Biochemist: The surface this antibody Fv covers is a largely helical, partly acidic face of a DUF4939 domain-containing protein from Elapidae.

Target: IKGMGKKGGSSRPGAPVGAIARRRRTPKVPPLEVKYGGDPKELGFFLAQVWNHMEEYGEDFSSEAAKVRCVTRALEGTAAKWMVTLHNDNDPLLMNYDLFMTRLQGWIE

Starting binder: VH: QVQLVQSGAEVKKPGASVKVSCKAFGYTFTSHLAHWVRQAPGQGLEWVGWIRPRSGRTNYAQKFQGRVTMTRDTSISTAYMELSRLRSDDTAVYYCARLGPPKTEFAIWGQGTMVTVSS VL: DIQMTQSPSSVSASVGDRVTIACRASESIYSLLNWYQQRPGKAPQLLIYAASKLESGVPSRFSGSGSGTDFTLTINSLQPEDFATYYCQQGLRSPRTFGGGTKLEIK

Computed backbone of the complex, before any changes:
Amino acid sequence: IKGMGKKGGSSRPGAPVGAIARRRRTPKVPPLEVKYGGDPKELGFFLAQVWNHMEEYGEDFSSEAAKVRCVTRALEGTAAKWMVTLHNDNDPLLMNYDLFMTRLQGWIE
Amino acid sequence: QVQLVQSGAEVKKPGASVKVSCKAFGYTFTSHLAHWVRQAPGQGLEWVGWIRPRSGRTNYAQKFQGRVTMTRDTSISTAYMELSRLRSDDTAVYYCARLGPPKTEFAIWGQGTMVTVSS
Amino acid sequence: DIQMTQSPSSVSASVGDRVTIACRASESIYSLLNWYQQRPGKAPQLLIYAASKLESGVPSRFSGSGSGTDFTLTINSLQPEDFATYYCQQGLRSPRTFGGGTKLEIK
Repeated sequence: IKGMGKKGGSSRPGAPVGAIARRRRTPKVPPLEVKYGGDPKELGFFLAQVWNHMEEYGEDFSSEAAKVRCVTRALEGTAAKWMVTLHNDNDPLLMNYDLFMTRLQGWIE
Repeated sequence: QVQLVQSGAEVKKPGASVKVSCKAFGYTFTSHLAHWVRQAPGQGLEWVGWIRPRSGRTNYAQKFQGRVTMTRDTSISTAYMELSRLRSDDTAVYYCARLGPPKTEFAIWGQGTMVTVSS
Repeated sequence: DIQMTQSPSSVSASVGDRVTIACRASESIYSLLNWYQQRPGKAPQLLIYAASKLESGVPSRFSGSGSGTDFTLTINSLQPEDFATYYCQQGLRSPRTFGGGTKLEIK
């Protein structure tokens, strides 16, 4: 038997017992299906994908910061480098989806 | 294959209501908005609104607010659009449609449902 | 709302002709402009998305261009099956808005 006796086989602390702890539906928001690497010619397409994604799923996010993380996970290349500077500076844009999107939209200019 | 199949043509009198259905095949119904677009005879295309099948939340064009109700039955992958207090200028073909990947364009259309409102 | 203006409203042409249809958006939609063909009695069918990208199965005689607010659909060497109505539509956000259409008729 695999790992017959892990002494560490116990549940994590706070884990719900059976199904009784699952009283709220928590819809899983899928990730964006596109990536953005920083090419100005592709920015409009990426913005539309994000806005359409938020139209469909926006109310399922737990916070504004969660919406921003959904977008930043799709950033690559020079766009990801910009996102890293926001994290390093603890920039308040990471907590405000609308302002984050406005800054991303103007990023090339 | 991915397709949307709509209910048959309807003839109604002014003041009545009509409910059009749209059954989805070949994709996960609850993963995509169901949009509705109408077209009066000889006229262009007009967006009516959408329903999110998973939650039932809706978004209607301002012109239809208060007269349109969109619902769905996820157990049979079907969206519905009901238009009340019909007028003769509601005579149109009503289409359901879905954004395709990527989610910017209507890649999938139902065949349309003709609704005729005659006095 | 983003208003879409399409011109001309109709055009008469012969098989083999080249036809150009224009579409203008009331604000920048970047390259997020879609074109649809609608044959009489049929649902619209997607031809072009993102201003210039052909949908699968669309003949290469169709092409699209433009960005920002001004867009063009071009049909080279018209075929009999191309006589239909054409619509542009902005793909940026809801409400989803369409141009008024261009009816292409045989001369």

Structural biologist: All structures and outcomes here are computed, not measured. H: and L: mark the binder's heavy and light chains, each numbered sequentially; unprefixed residues are the target's. The parent sequence is the best design so far.

Biochemist: In CDR-H3, H:Pro102 rests against Phe45. How does H:p.Pro102Asp compare with the start in affinity?

Structural biologist: It is predicted to outperform it and becomes the parent sequence. Aspartate keeps the Phe45 contact and adds a backbone hydrogen bond with Gln49, which may explain the gain.

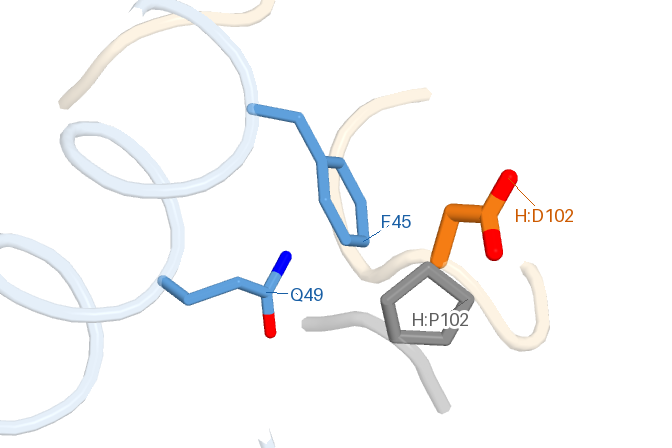
H:p.Pro102Asp beside Phe45 and Gln49, with the old side chain gray, the new orange and target residues blue. These views use one predicted model apiece and draw its polar contacts as dashes; some don't hold up in repeat predictions, and the text doesn't count them.

Biochemist: In CDR-L1, L:Ser31 has no consistent target contact. Does L:p.Ser31Pro damage the interface?

Structural biologist: Yes, predicted binding suffers. Proline only grazes Phae45, and its rigid backbone may suit this loop poorly.

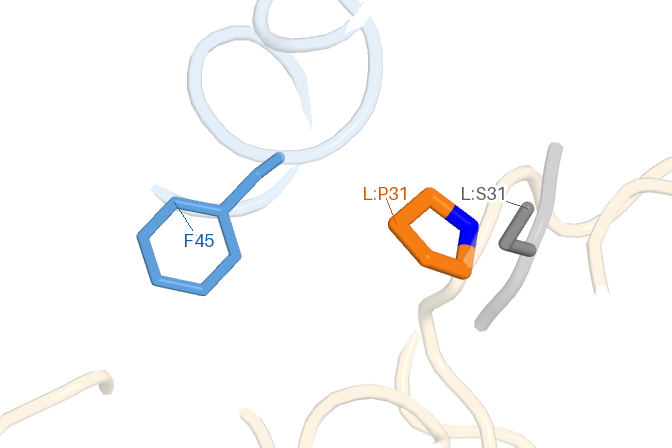
L:p.Ser31Pro beside Phe45.

Biochemist: In CDR-H1, H:Leu33 lies against Glu56. Does H:p.Leu33Tyr leave binding better or worse?

Structural biologist: Neither; modelled binding looks about equal, so leucine stays. Tyrosine adds a hydrogen bond to Glu56, perhaps offset by H:Arg52 losing its bonds to Asp60 and the Glu56 backbone.

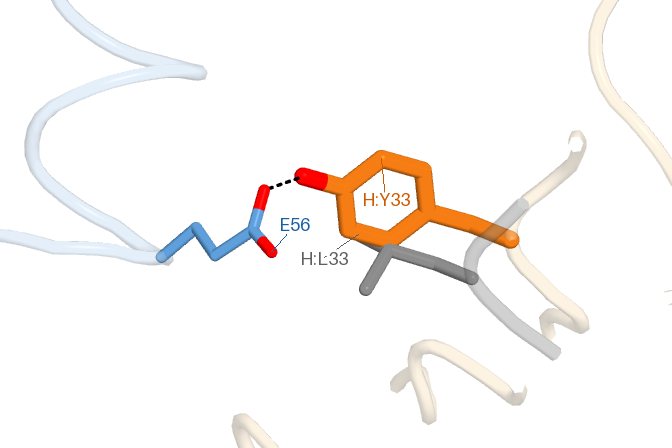
H:p.Leu33Tyr beside Glu56.

Biochemist: In CDR-L1, L:Tyr30 touches Leu43, Gly44 and Leu47 and hydrogen-bonds to Gln105 and Glu109. Would binding be better or worse after L:p.Tyr30Ser?

Structural biologist: Worse, the prediction suggests. Serine hydrogen-bonds to the Phe45 backbone as the binder shifts, but probably cannot replace the ring's broad packing.

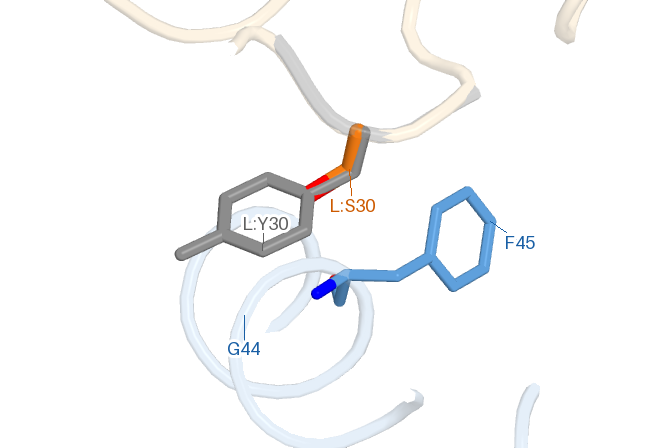
L:p.Tyr30Ser near Gly44 and Phe45, with the old binder overlaid on the new pose.

Biochemist: In CDR-L3, L:Leu92 contacts Ala48 and Trp51. How does L:p.Leu92Lys compare with the parent sequence?

Structural biologist: Its predicted affinity is higher, and the mutation is kept. Lysine trades those contacts for a backbone hydrogen bond with Asn52. The binder resettles, bringing H:Leu33 against Glu55 and H:Arg52 against Glu59, while H:Asp102 leaves Phe45 and Gln49. The benefit may come from this wider rearrangement.

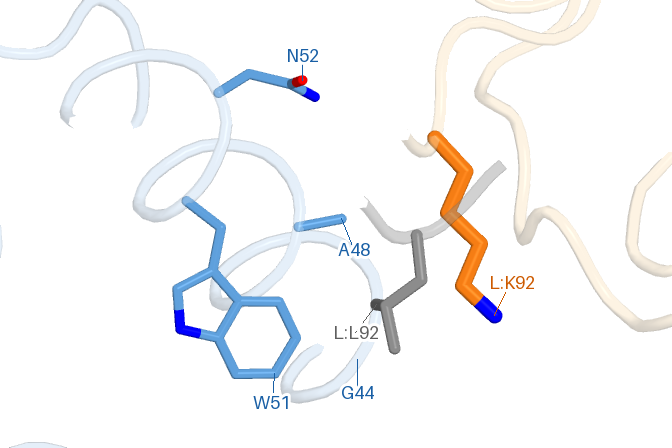
L:p.Leu92Lys near Ala48, Trp51 and Asn52.

Biochemist: L:Tyr30 now covers Gly44 and Phe45. Does L:p.Tyr30Ile harm the interface?

Structural biologist: Yes, computed binding suffers badly. Isoleucine meets Trp51 instead, and the binder moves, losing those new heavy-chain contacts. A branched side chain probably fits over glycine less well than a flat ring.

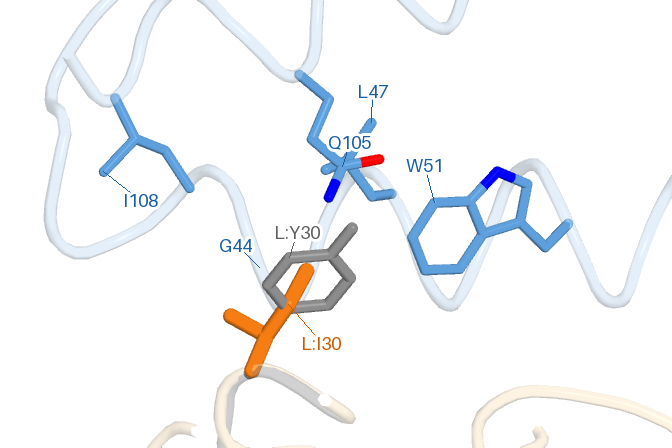
L:p.Tyr30Ile near Gly44, Leu47 and Trp51, with the old binder overlaid on the new pose.

Biochemist: In CDR-H2, H:Arg54 touches Pro27 and forms a salt bridge with Asp60. Tell me whether H:p.Arg54Met leaves binding better or worse.

Structural biologist: Far worse, by prediction. Methionine finds no lasting contact, and the binder shifts. It is long and flexible like arginine, so the missing charge is a likely cause.

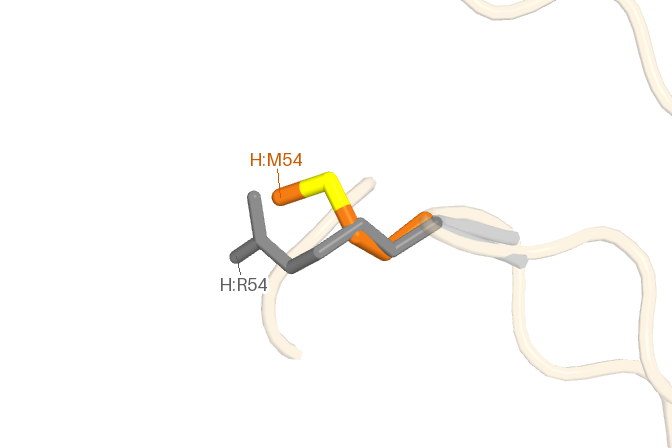
H:p.Arg54Met, with the old binder overlaid on the new pose and no target residue close enough to draw.

Biochemist: Would binding be better or worse after H:p.Arg54His, replacing that same partner of Pro27 and Asp60?

Structural biologist: Much worse in the model. The binder moves and histidine touches Ile1 instead. Shorter and mostly neutral, it seems unable to reproduce the salt bridge.

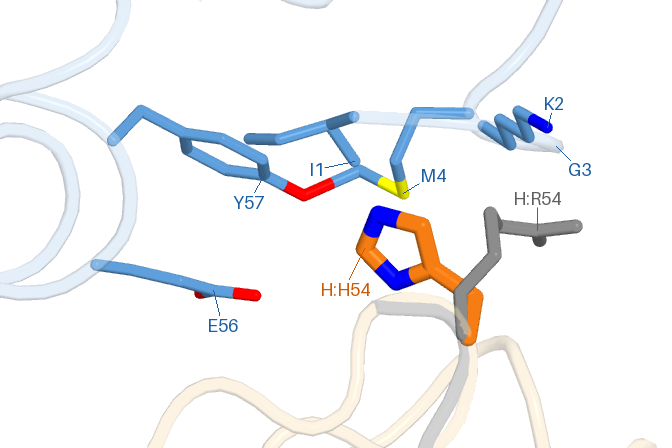
H:p.Arg54His near Ile1, Glu56 and Tyr57, with the old binder overlaid on the new pose.

Biochemist: In CDR-H3, H:Lys103 touches Asn52, pairs with Glu56 and hydrogen-bonds to Tyr57. How does H:p.Lys103Gly compare in affinity?

Structural biologist: It is predicted to match the parent sequence closely, so lysine stays. Glycine only brushes Asn52, but H:His32 gains a hydrogen bond to Glu56 and H:Thr104 meets Asn52, possibly compensating.

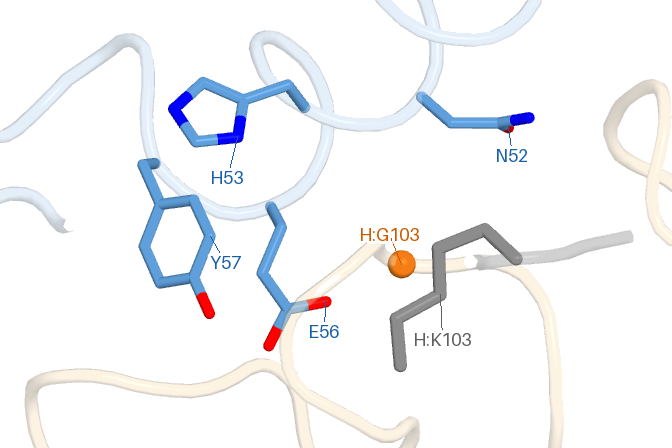
H:p.Lys103Gly near Asn52, His53, Glu56 and Tyr57.

Biochemist: H:Leu33 now contacts Glu55 and Glu56, with a backbone hydrogen bond to the latter. Does H:p.Leu33Phe damage the interface?

Structural biologist: Yes, predicted binding falls sharply. Phenylalanine retains only the packing against Glu56, and the displaced binder loses the salt bridge from H:Arg52 to Glu59. The ring may fit this arrangement poorly, though tyrosine's tolerance in an earlier parent sequence argues against bulk alone.

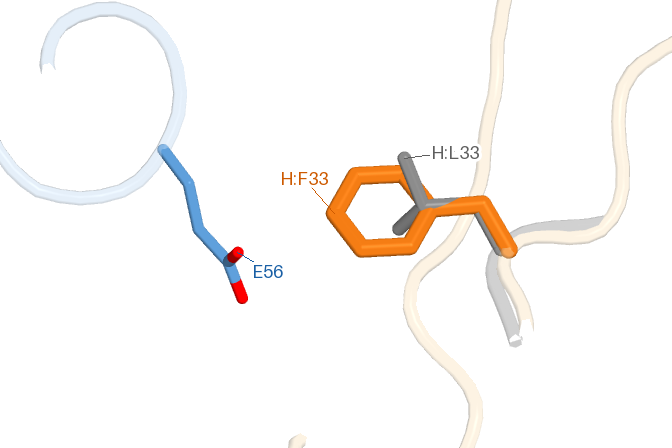
H:p.Leu33Phe beside Glu56, with the old binder overlaid on the new pose.

Biochemist: Its neighbour H:His32 only skims Glu56 and Tyr57. Does H:p.His32Arg leave binding better or worse?

Structural biologist: Better, as modelled, and this design becomes the parent sequence. Arginine lies against both residues and takes over the Glu56 salt bridge from H:Lys103, which now touches His53. Its reach and positive charge probably suit this acidic spot.

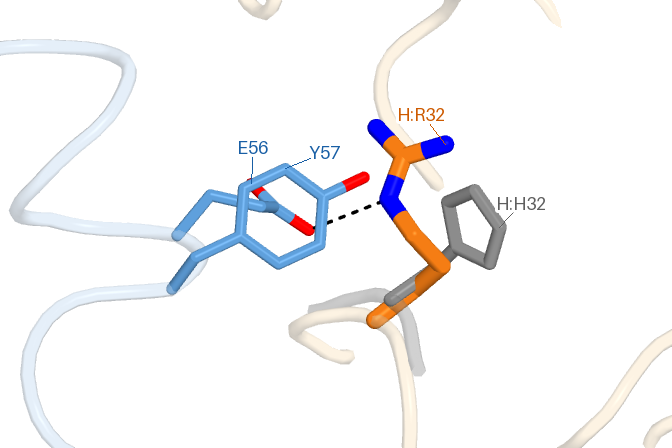
H:p.His32Arg beside Glu56 and Tyr57.

Biochemist: L:Tyr30 now spans Gly44, Phe45 and Ala48. Would binding be better or worse after L:p.Tyr30Lys?

Structural biologist: It is expected to be far worse. Lysine keeps only Gly44, and L:Lys92 loses its bond with Asn52. A flexible, charged chain seems a poor cover for this nonpolar patch.

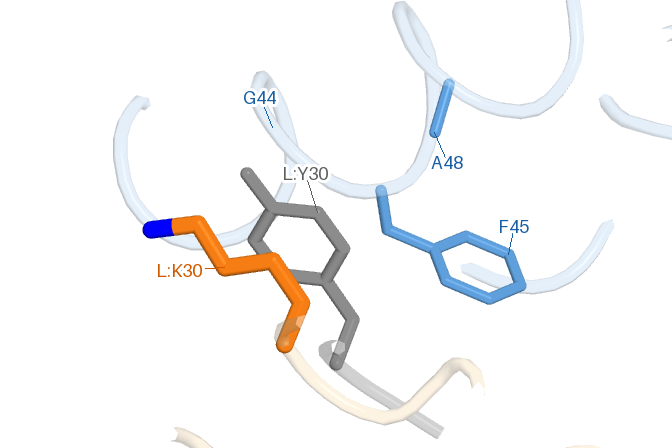
L:p.Tyr30Lys near Gly44, Phe45 and Ala48.

Biochemist: H:Arg32 pairs with Glu56 and touches Tyr57. How does H:p.Arg32Ala compare with the parent sequence?

Structural biologist: Its predicted affinity falls short. Alanine scarcely reaches Glu56. H:Lys103 recovers its salt bridge there, so arginine apparently contributes more than charge, perhaps through packing.

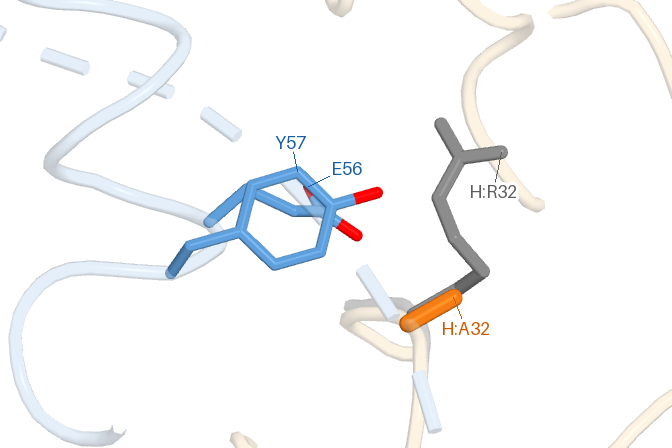
H:p.Arg32Ala near Glu56 and Tyr57.

Biochemist: Returning to L:Tyr30, over Gly44, Phe45 and Ala48, does L:p.Tyr30Phe harm the interface?

Structural biologist: No, binding is predicted to hold, though tyrosine stays. Phenylalanine preserves those contacts, suggesting that the ring matters here and the hydroxyl is dispensable.

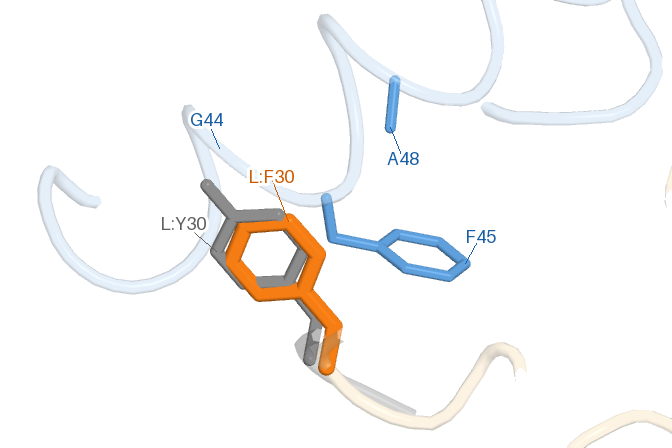
L:p.Tyr30Phe near Gly44, Phe45 and Ala48.

Biochemist: H:Lys103 now lies along Asn52, Glu56 and Tyr57 and hydrogen-bonds to His53. Does H:p.Lys103Tyr leave binding better or worse?

Structural biologist: Neither; computed binding is about equal, and lysine remains. Tyrosine gives up His53, keeps the other partners and hydrogen-bonds to Tyr57. With glycine also tolerated earlier, this position looks permissive.

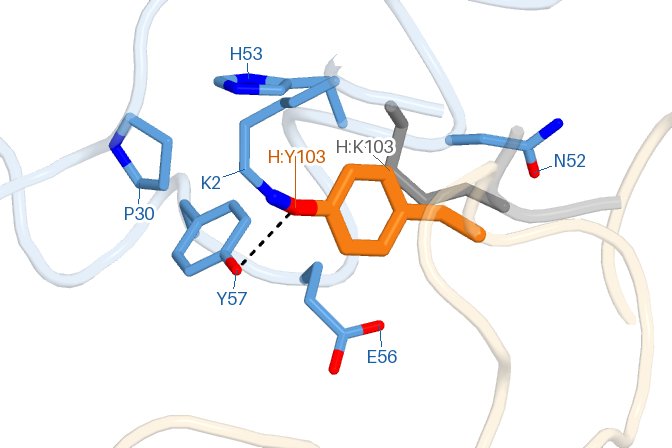
H:p.Lys103Tyr near Asn52, His53, Glu56 and Tyr57.

Biochemist: H:Arg54 still touches Pro27 and pairs with Asp60. Would binding be better or worse after H:p.Arg54Trp?

Structural biologist: Far worse, according to the prediction. Tryptophan contacts Thr26, Pro27, Glu56 and Tyr57 and hydrogen-bonds to Asp60, but H:Leu33 and H:Ser55 lose hydrogen bonds. As with methionine and histidine, the salt bridge is gone, and extra packing apparently cannot replace it.

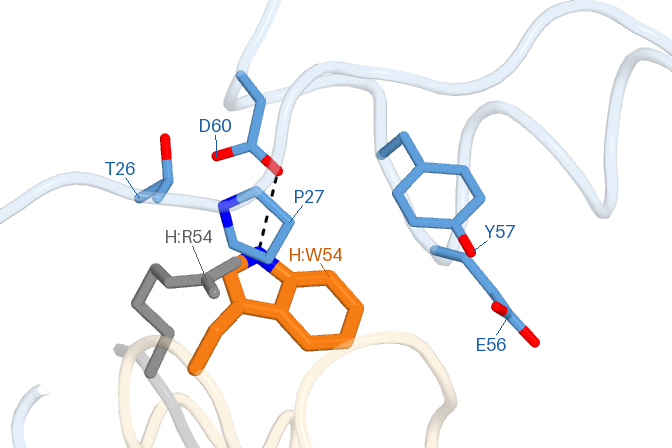
H:p.Arg54Trp near Thr26, Pro27, Glu56, Tyr57 and Asp60.

Biochemist: Which design is best overall?

Structural biologist: The one carrying H:p.His32Arg + H:p.Pro102Asp + L:p.Leu92Lys, predicted to bind far better than the start, with a confidently modelled interface.

Final binder: VH: QVQLVQSGAEVKKPGASVKVSCKAFGYTFTSRLAHWVRQAPGQGLEWVGWIRPRSGRTNYAQKFQGRVTMTRDTSISTAYMELSRLRSDDTAVYYCARLGPDKTEFAIWGQGTMVTVSS VL: DIQMTQSPSSVSASVGDRVTIACRASESIYSLLNWYQQRPGKAPQLLIYAASKLESGVPSRFSGSGSGTDFTLTINSLQPEDFATYYCQQGKRSPRTFGGGTKLEIK

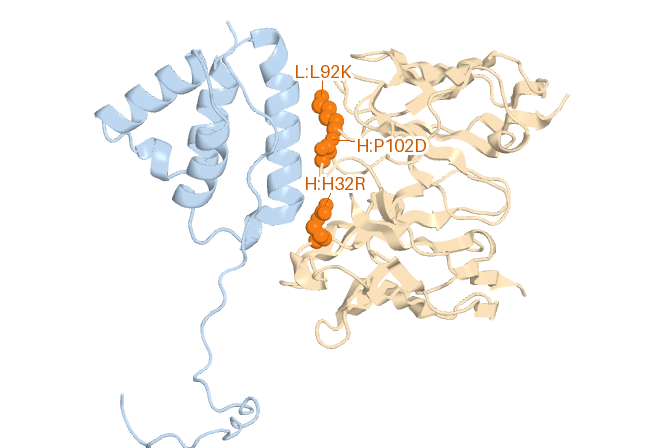
The whole final complex, with the target pale blue, the binder pale orange and side chains that differ from the start as orange spheres.

Biochemist: What does this target want from a binder?

Structural biologist: The predictions favor long, positive side chains facing its acidic residues, especially H:Arg54 at Asp60 and H:Arg32 at Glu56. H:Arg52 and H:Arg57 also pair with Glu59, and L:Arg96 with Glu55, though no mutation tests them. An aromatic ring is favored at L:30, over Gly44, Phe45 and Ala48, as is keeping H:Leu33 against Glu55 and Glu56.

Lysine is preferred to leucine at L:92, possibly for how the binder settles. H:Asp102 helps when introduced but ends near the like-charged Glu33, so its final value is uncertain. H:103 accepts very different side chains.

The predictions argue against replacing H:Arg54 with a neutral residue, removing the ring at L:30, trimming H:Arg32 to alanine, or placing proline at L:31 or phenylalanine at H:33.